# Nanobody design against a Phenylobacterium DUF7673 protein

The target is a DUF7673 domain-containing protein from an unclassified Phenylobacterium.

Target sequence: MDEETKIALARLVALASEDTSGSRVAANFLLAWWNAAELGGFDPTEMWLLDELAVRDLLQVASFIGRNNVYPDALIGREAILGLIARWRGRVTAD

Starting nanobody binder, numbered sequentially rather than by an antibody scheme: QVQLVESGGGLVQPGRSLRLSCAASGYTLSDYVNAWYRQAPGKQRELVASINIFGITNYADSVKGRFTISRDNGKNTVYLQMNSLKPEDTAVYYCNVPNYSYWGQGTQVTVSS

In silico complex, binder last:
């Protein structure tokens, strides 16, 4: 993972930990990357709720996902993912 | 090829300290979560500590305040500083990267009077 992508991911994770509409969009993206089948897919039109920097960060990370078969818990840790689930989903089925 | 080599284990008295090291070759530790696990005889392997690509750490409740995970990116090495050791910390300690199925051979830590 190059430094530009790492910074983009860090900003998305920070945004997802806030309580705005943009925060919900960032969380939806991250959780879909981890487990879309259980947590829901990502609706691309939700990017309309993001400012330009957040859109660029999301697209940078999406480019990485398309080229690398790695899940986000291997990068940011399972506790960070579980925290986003608790904040934005309320219920999780473990598989 | 990926290799993980743990070191720093030993026999120590309760209340003493040890520092474990995990040297990696064949990949860059700072690109992934790095974790320490331990397994006592007859028990399941359990997560002890982890550090993510941003340096954010997480600890099992049983070791919080006593153990510290750290990483030296220049040496491609992750450490576990274990203070105030207790007999219940006796186990084989392993380092691992969750996205890989590679485990080292482990290092034995024995805490006994």
């Amino acid at each position: 993972m190059d430094e530009e992508t790492k910074i983009a991911l860090a900003r998305l994770v920070a945004l997802a930990s806030e309580d705005t509409s943009g925060s919900r969009v960032a969380a939806n993206f991250l959780l879909a990357w981890w487990n879309a089948a259980e947590l829901g897919g990502f609706d691309p039109t939700e990017m309309w709720l993001l400012d330009e920097l957040a859109v660029r960060d999301l697209l940078q990370v999406a480019s990485f996902i398309g080229r690398n078969n790695v899940y986000p818990d291997a990068l940011i840790g399972r506790e960070a993912i579980l925290g986003l689930i608790a904040r934005w989903r309320g219920r999780v089925t473990a598989d | 090829q990926v290799q993980l080599v743990e070191s720093g284990g030993g026999l120590v008295q309760p209340g003493r300290s040890l520092r474990l090291s995990c040297a990696a070759s064949g990949y860059t530790l700072s690109d992934y979560v790095n974790a320490w696990y331990r397994q006592a005889p007859g028990k399941q392997r359990e997560l002890v500590a982890s550090i993510n690509i941003f340096g954010i750490t997480n600890y099992a409740d049983s070791v919080k305040g006593r153990f510290t995970i750290s990483r030296d990116n220049g040496k491609n090495t992750v450490y576990l500083q274990m203070n105030s050791l207790k007999p219940e910390d006796t186990a084989v300690y392993y380092c691992n990267v969750p996205n890989y199925s590679y485990w080292g051979q482990g290092t034995q830590v024995t805490v006994s009077s």

All structures and binding outcomes here are computed predictions, and none has been measured in an assay.

## The target's N-terminal helix

What happens when the binder takes p.Asp31Ser in CDR1 and p.Phe54Tyr in CDR2? Asp31 only brushes target Met1 and Leu75, while Phe54 rests against target Lys6, Leu9, Ala10 and Ile76. The pair is predicted to destabilize the complex severely, so the starting sequence remains the working design. No reliable pose emerges, but the added hydroxyl may suit that largely nonpolar patch poorly.

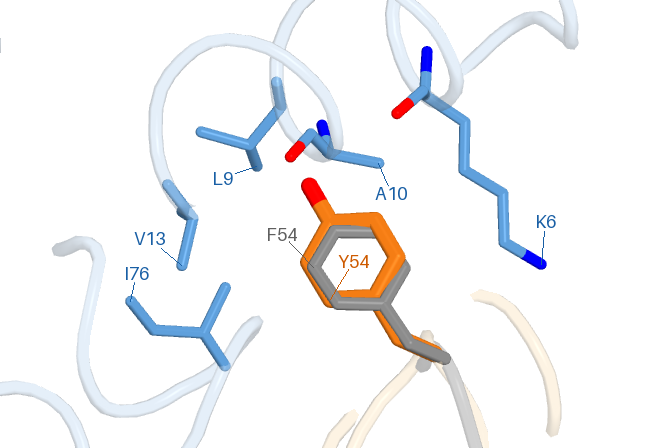
The p.Phe54Tyr edit, overlaid on the earlier pose near target Lys6, Leu9, Ala10 and Ile76, with the old side chain gray, the new one orange and the target blue. Throughout, dashed lines are the polar contacts of just the one model drawn; some don't hold up in repeat predictions, and the text doesn't count them.

How does p.Phe54Asp fare at the same patch, alongside p.Tyr32Phe? Binder Tyr32 grazes target Val70, Ala74 and Leu75. This mutant underperforms badly in silico and has no dependable pose. Burying a carboxylate against leucine and isoleucine is costly, which makes Asp54 the likelier cause.

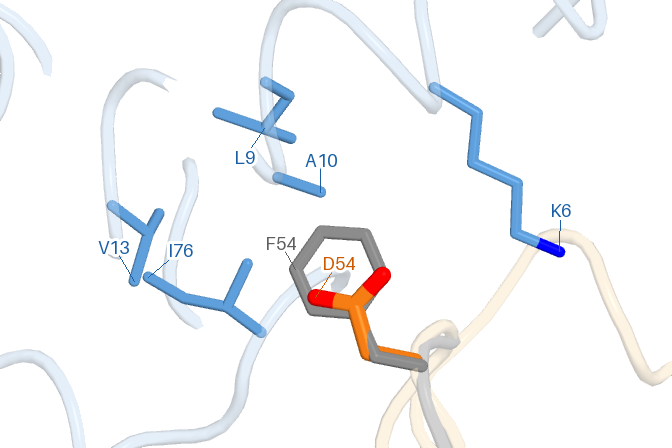
The p.Phe54Asp edit, overlaid on the earlier pose near target Leu9, Ala10 and Ile76.

## Around target Val70, Ala74 and Leu75

What do p.Tyr32Trp and the CDR3 edit p.Asn99Met do together? Binder Asn99 lies against target Val70 and Ala74, which Tyr32 only skims. Predicted stability stays about the same, and neither edit is kept. Trp32 sits more fully on target Val70, Ala74 and Leu75, and Met99 keeps both old partners, so extra packing here need not bring a gain.

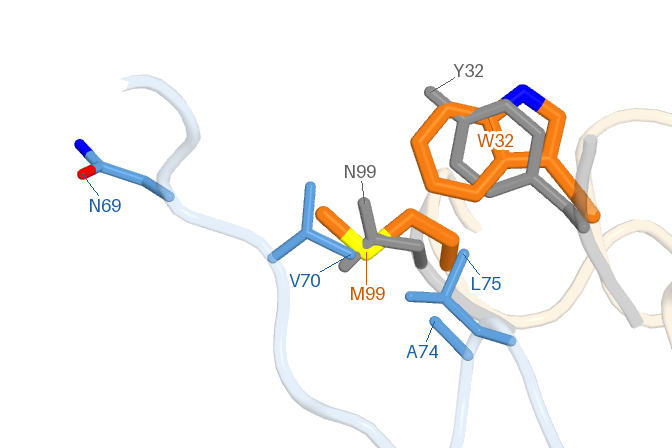
The p.Tyr32Trp and p.Asn99Met edits beside target Val70, Ala74 and Leu75.

Where do p.Asp31Tyr, p.Asn52His and p.Asn99Lys lead? Besides the peripheral Asp31 and Asn99, this changes binder Asn52 in CDR2, which touches target Ile76 and hydrogen-bonds to its backbone. The trio is predicted to destabilize the complex greatly. Its pose is uncertain, though a histidine ring may be unable to reproduce the amide's bond.

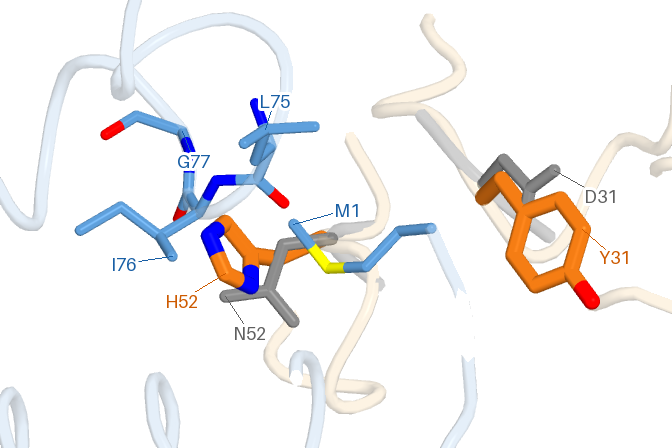
The p.Asp31Tyr and p.Asn52His edits, overlaid on the earlier pose near target Met1, Leu75 and Ile76.

And what of p.Tyr32Met with p.Asn52Trp? These replace the binder's light touch near target Val70 and, again, its hydrogen bond to target Ile76. In silico, the mutant underperforms by a wide margin, without a credible pose. A bulky indole could crowd a spot where a small amide meets the target backbone.

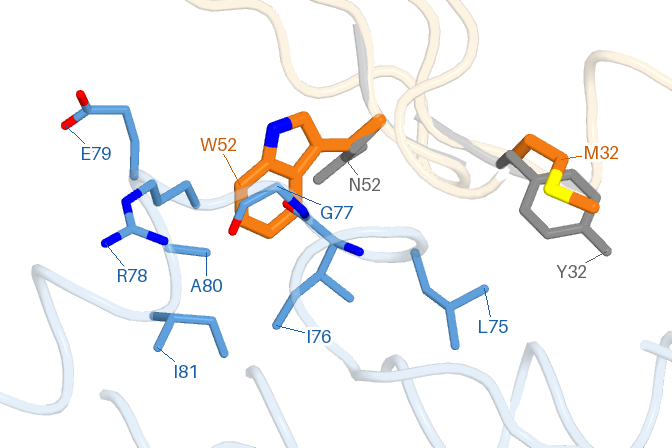
The p.Asn52Trp and p.Tyr32Met edits, overlaid on the earlier pose near target Leu75, Ile76 and Gly77.

What follows from p.Asp31Trp, p.Tyr32Lys and p.Phe54Val? The two CDR1 residues just reach target Leu75, while Phe54 covers the patch around target Leu9. The edits are predicted to destabilize the complex sharply, and the binder cannot be placed with confidence. Valine is nonpolar but perhaps too short to replace the ring, although either CDR1 edit could contribute.

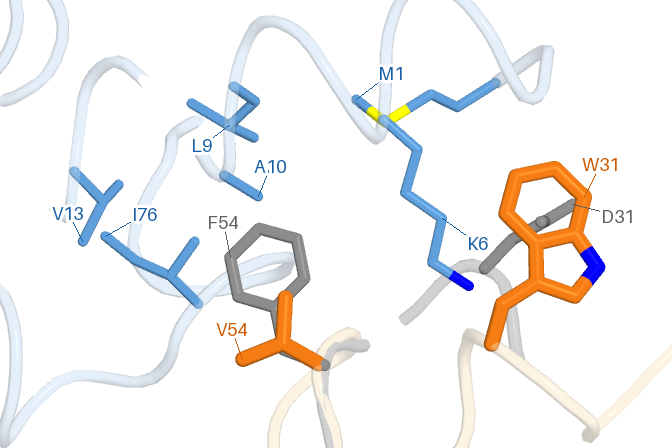
The p.Phe54Val and p.Asp31Trp edits, overlaid on the earlier pose near target Met1, Lys6, Leu9 and Ile76.

How does p.Phe54Val behave with p.Tyr32Ala and p.Asn99Ser instead? Binder Tyr32 and Asn99 both border target Val70 and Ala74, and Phe54 reaches the N-terminal helix. This mutant plainly underperforms in silico, though less drastically. Its pose is also unreliable, and shrinking three side chains probably leaves too little surface against the target.

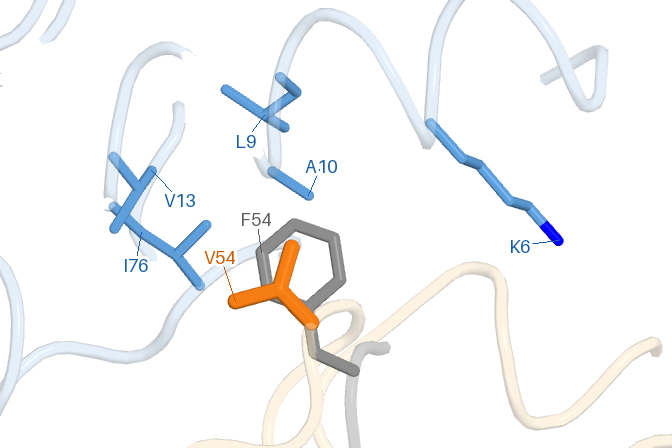
The p.Phe54Val edit beside target Lys6, Leu9, Ala10 and Ile76.

What comes of p.Val33Ile and p.Asn99Asp? Binder Val33, in CDR1, shares a backbone hydrogen bond with target Ala74 and touches both Ala74 and Leu75, while Asn99 meets target Val70 and Ala74. The mutant performs about equally in silico and is set aside. Ile33 loses the Leu75 contact and Asp99 merely grazes Ala74, but the backbone bond survives, which may matter more.

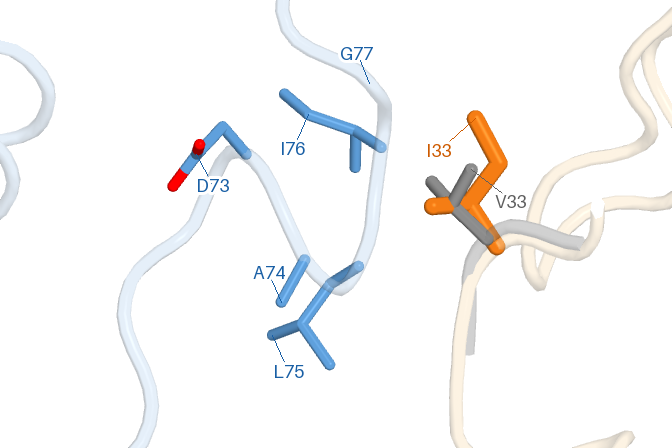
The p.Val33Ile edit beside target Ala74, Leu75 and Gly77.

What is the effect of p.Asp31Ile with p.Asn99Tyr? The binder's aspartate is at the fringe of target Met1 and Leu75, and its asparagine sits on target Val70 and Ala74. A large destabilization of the complex is predicted, with no trustworthy pose. The old contacts do not explain this, since position 99 accepts both methionine and aspartate.

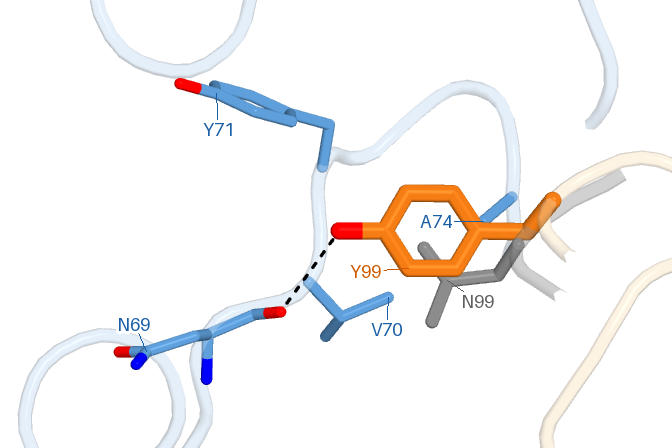
The p.Asn99Tyr edit beside target Val70, Tyr71 and Ala74.

How do three neighboring CDR1 edits, p.Ser30Asp, p.Asp31Ser and p.Tyr32Glu, turn out? Binder Ser30 hardly reaches target Lys6, and the other two touch target Leu75 just as lightly. The mutant clearly underperforms in silico. Its pose is unresolved, but Glu32 would put a charge by a nonpolar surface, and the loop's shape may change too.

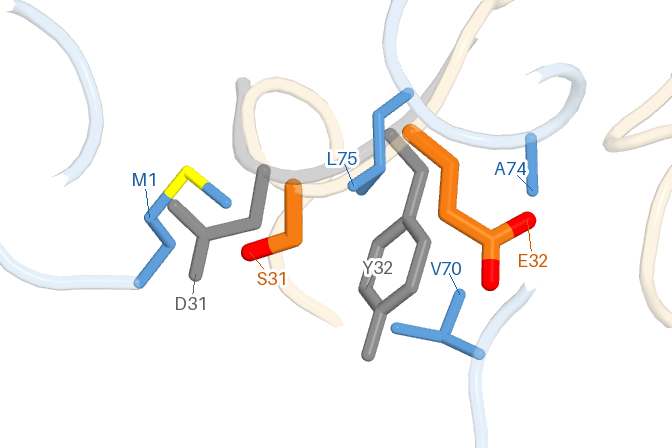
The p.Tyr32Glu and p.Asp31Ser edits beside target Met1, Val70, Ala74 and Leu75.

## CDR2 along target Leu75 and Ile76

What if CDR2 takes p.Asn52Asp, p.Ile53Gln and p.Phe54Tyr? Binder Ile53 leans on target Lys6 and Leu75 and bonds to Leu75 backbone to backbone, while its two neighbors contact target Ile76. The combination is predicted to destabilize the complex heavily, leaving no convincing pose. All three edits add polarity where the target offers mostly hydrocarbon side chains.

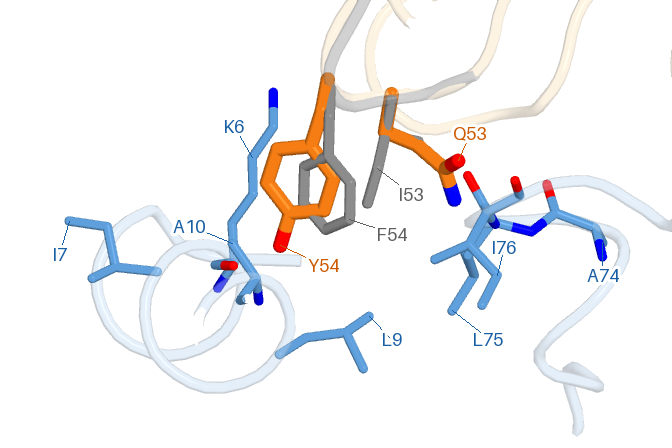
The p.Phe54Tyr and p.Ile53Gln edits, overlaid on the earlier pose near target Lys6, Leu9, Leu75 and Ile76.

What about p.Asn52Asp with p.Ser30Arg and p.Val33Ile? Binder Asn52 and Val33 bond to the backbone of target Ile76 and Ala74, respectively, and Ser30 skims target Lys6. This mutant greatly underperforms in silico and lacks a settled pose. Since Ile33 is tolerated in an earlier mutant, suspicion falls on Asp52, which lacks the amide's hydrogen-bond donor, or on Arg30 near the positive lysine.

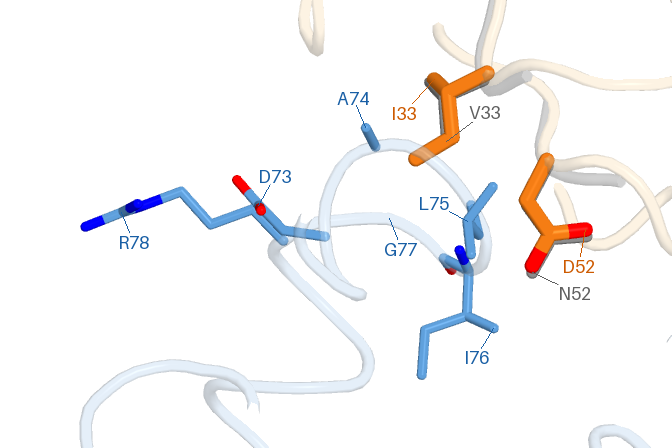
The p.Val33Ile and p.Asn52Asp edits, overlaid on the earlier pose near target Ala74, Leu75 and Ile76.

How does the binder respond to p.Asp31Tyr, p.Ile53Gly and p.Phe54Ser? Asp31 has little contact, whereas Ile53 and Phe54 together cover target Lys6, Leu9, Ala10, Leu75 and Ile76. The edits are predicted to destabilize the complex strongly. No firm pose results, plausibly because glycine and serine strip away most of CDR2's hydrophobic surface.

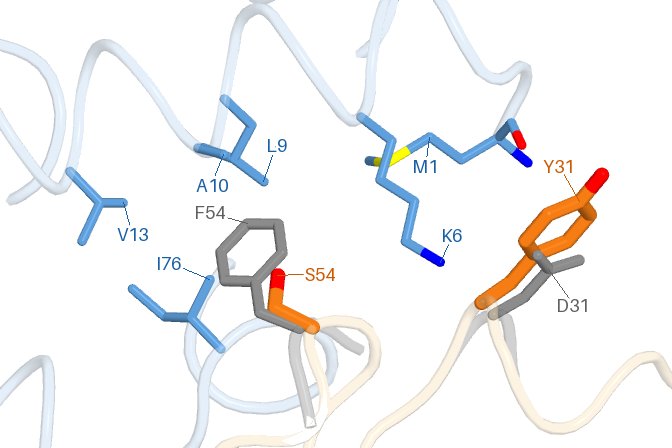
The p.Asp31Tyr and p.Phe54Ser edits, overlaid on the earlier pose near target Met1, Lys6, Leu9 and Ile76.

Where does p.Asn52Arg with p.Ile53Leu leave things? These binder positions hydrogen-bond to the backbone of target Ile76 and Leu75, respectively. The mutant underperforms severely in silico, and its placement is uncertain. Arginine may be too long for the asparagine's bond, and leucine branches differently from isoleucine. None of the CDR2 edits enters the working design.

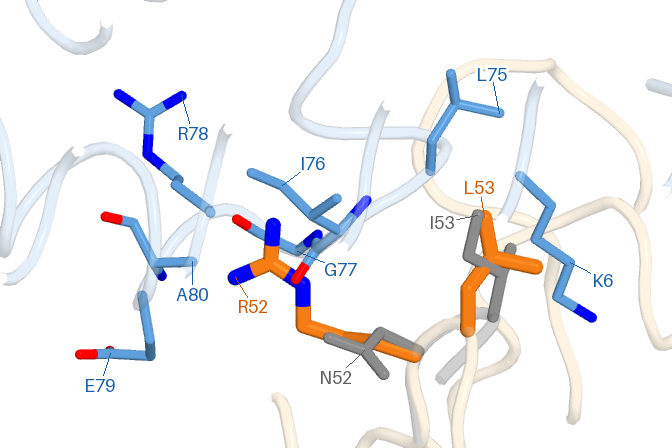
The p.Ile53Leu and p.Asn52Arg edits, overlaid on the earlier pose near target Leu75, Ile76 and Arg78.

## The target surface from Val70 to Glu79

What happens with p.Tyr32Phe and the CDR3 edit p.Pro98Gly? Binder Tyr32 brushes target Val70, Ala74 and Leu75, and Pro98 has no lasting contact. The pair is predicted to stabilize the complex clearly, and both edits join the working design. Phe32 keeps the same faint contacts, Gly98 grazes target Ala74, and binder Val33 now reaches target Gly77. Binder Asn99 now hydrogen-bonds to target Asp73. Trading rigid proline for glycine may let CDR3 settle differently, though neither edit is tested alone.

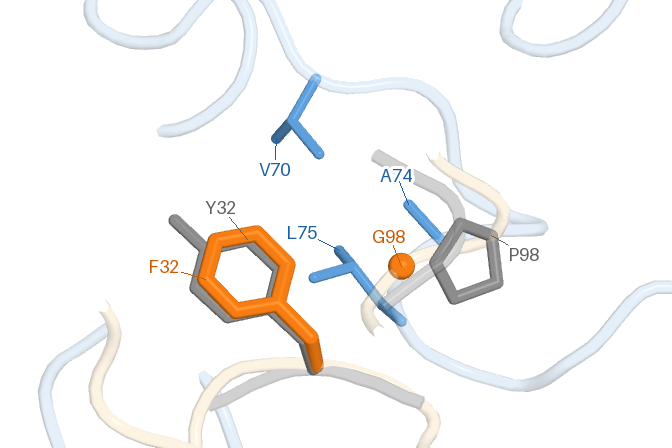
The p.Tyr32Phe and p.Pro98Gly edits beside target Val70, Ala74 and Leu75.

On this background, what do p.Val33Tyr, p.Asn99Asp and p.Ser101Met bring? Binder Val33 bonds to the backbone of target Ala74 and touches Ala74 and Gly77. Asn99 bonds to target Asp73, and Ser101 in CDR3 has no regular partner. The mutant outperforms the working design by a wide margin in silico, and all three edits are carried forward.

Tyr33 keeps the backbone bond, lies along target Leu75, Gly77 and Glu79, and hydrogen-bonds to Glu79, as binder Ser50 now does too. Asp99 forms a salt bridge with target Arg78, despite sitting near the like charge of Asp73. Met101 covers target Ala74, while binder Ile53 loses a contact with target Met1. Engaging both Arg78 and Glu79 probably helps, but the credit cannot be divided among the edits.

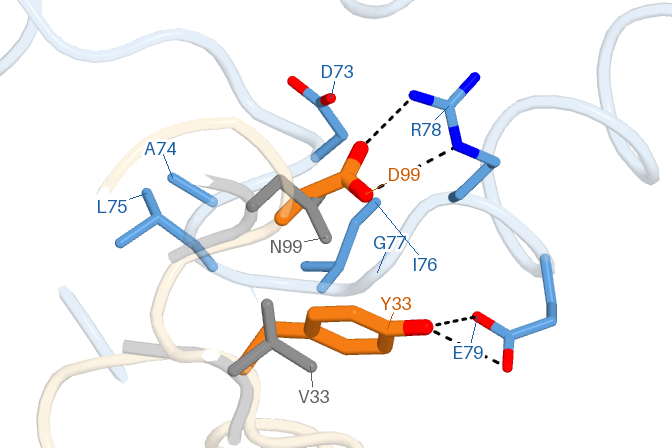
The p.Val33Tyr and p.Asn99Asp edits beside target Asp73, Ala74, Arg78 and Glu79.

How do p.Ile53Leu and p.Asp99Leu compare with this working design? Binder Ile53 touches target Leu75 and bonds to its backbone, while Asp99 lies between target Asp73 and Arg78. The edits are predicted to destabilize the complex markedly and are dropped. Leu53 keeps the backbone bond and adds target Met1 and Ile76, while binder Asp31 gains contact with Met1 and Phe32 with Leu75. However, Leu99 cannot form the salt bridge, and binder Tyr33 and Ser50 both lose their bonds to target Glu79. Those polar losses seem to outweigh the added contacts.

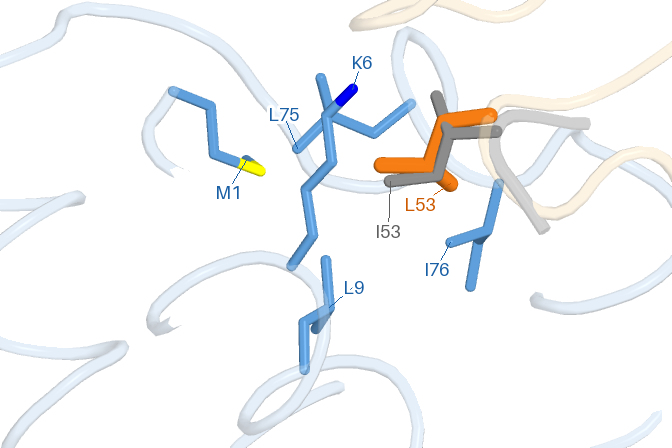
The p.Ile53Leu edit beside target Met1, Leu75 and Ile76.

What do p.Tyr33Phe and p.Tyr100Phe, each removing a hydroxyl, change? Binder Tyr33 bonds to target Glu79, while Tyr100 in CDR3 bonds to the backbone of target Tyr71 and rests on Tyr71, Asp73 and Ala74. The mutant distinctly underperforms in silico and is not kept. Phe33 retains the Ala74 backbone bond but leaves Glu79, and Phe100 shifts to target Arg78. Binder Ser50 and Asn58 also lose Glu79, and Asn52 loses its bond to target Ile76. One or both hydroxyls may therefore hold a wider network in place.

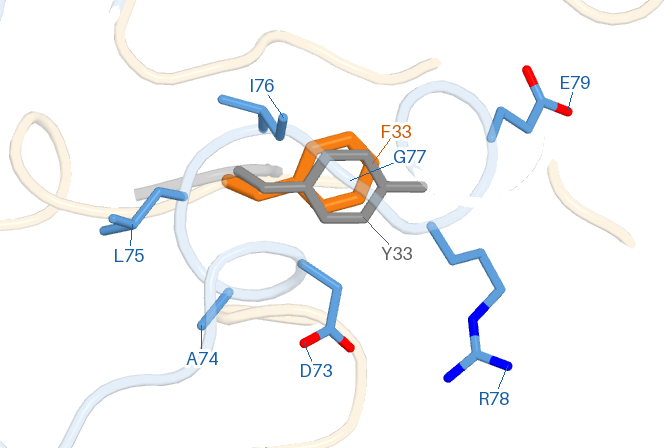
The p.Tyr33Phe edit beside target Ala74, Leu75, Gly77 and Glu79.

What results from p.Asp31Trp, p.Ser50His and p.Tyr100Trp? Binder Asp31 skims target Met1, Lys6 and Leu75, Ser50 in CDR2 bonds to target Glu79, and Tyr100 bonds to the backbone of target Tyr71. The three are predicted to destabilize the complex greatly, so the working design stands. With no reliable pose, one can only infer that larger rings may disrupt those two hydrogen bonds.

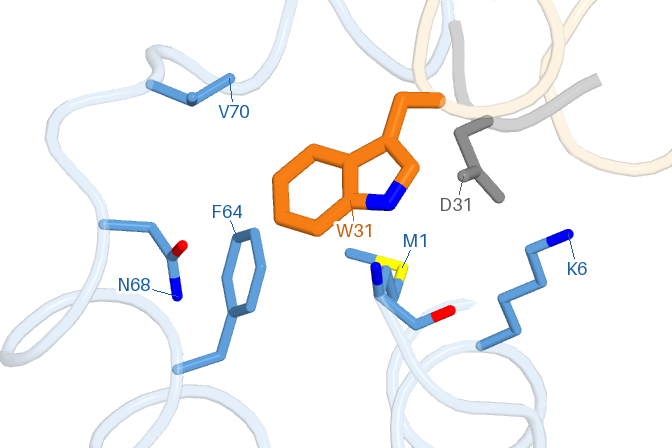
The p.Asp31Trp edit beside target Met1, Lys6 and Val70.

## What the target asks of a binder

The best design carries p.Tyr32Phe, p.Val33Tyr, p.Pro98Gly, p.Asn99Asp and p.Ser101Met. It far outperforms the starting nanobody in silico, and its interface is predicted with confidence.

Final sequence: QVQLVESGGGLVQPGRSLRLSCAASGYTLSDFYNAWYRQAPGKQRELVASINIFGITNYADSVKGRFTISRDNGKNTVYLQMNSLKPEDTAVYYCNVGDYMYWGQGTQVTVSS

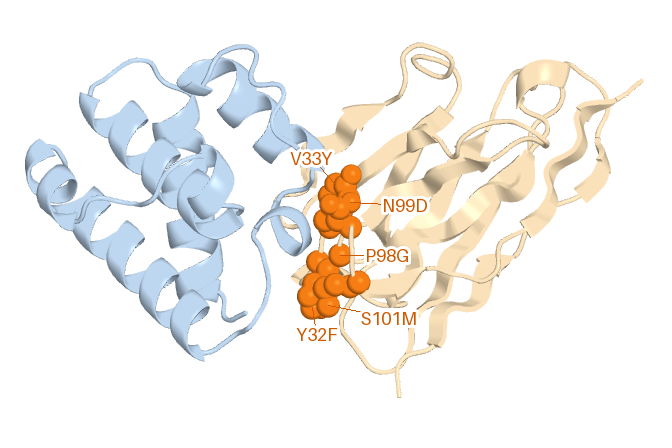
The final complex, with the target pale blue, the binder pale orange and the side chains that differ from the start as orange spheres.

The predictions favor a binder that follows the backbone of target Ala74, Leu75 and Ile76, with hydrogen bonds from its own backbone at positions 33 and 53 and from Asn52. Beside these, they favor hydrophobic Ile53 on target Leu75 and the phenyl ring of Phe54 on target Leu9, Ala10 and Ile76.

At the charged part of the site, they favor hydroxyls from binder Tyr33 and Ser50 toward target Glu79, flanked by binder Leu47 and Asn58, and a carboxylate at position 99 for target Arg78. The preferred CDR3 also has flexible Gly98, Tyr100 bonded to the backbone of target Tyr71, and Met101 against target Ala74.

The predictions argue against replacing binder Asn52, Ile53 or Phe54, removing the hydroxyls of Tyr33 and Tyr100, or trading polar bonds for extra packing. Position 32 accepts aromatic rings, whereas every mutant with another kind of residue there, or with an edit at Asp31, underperforms in silico. Because edits always come in combination, each single-position preference remains an inference.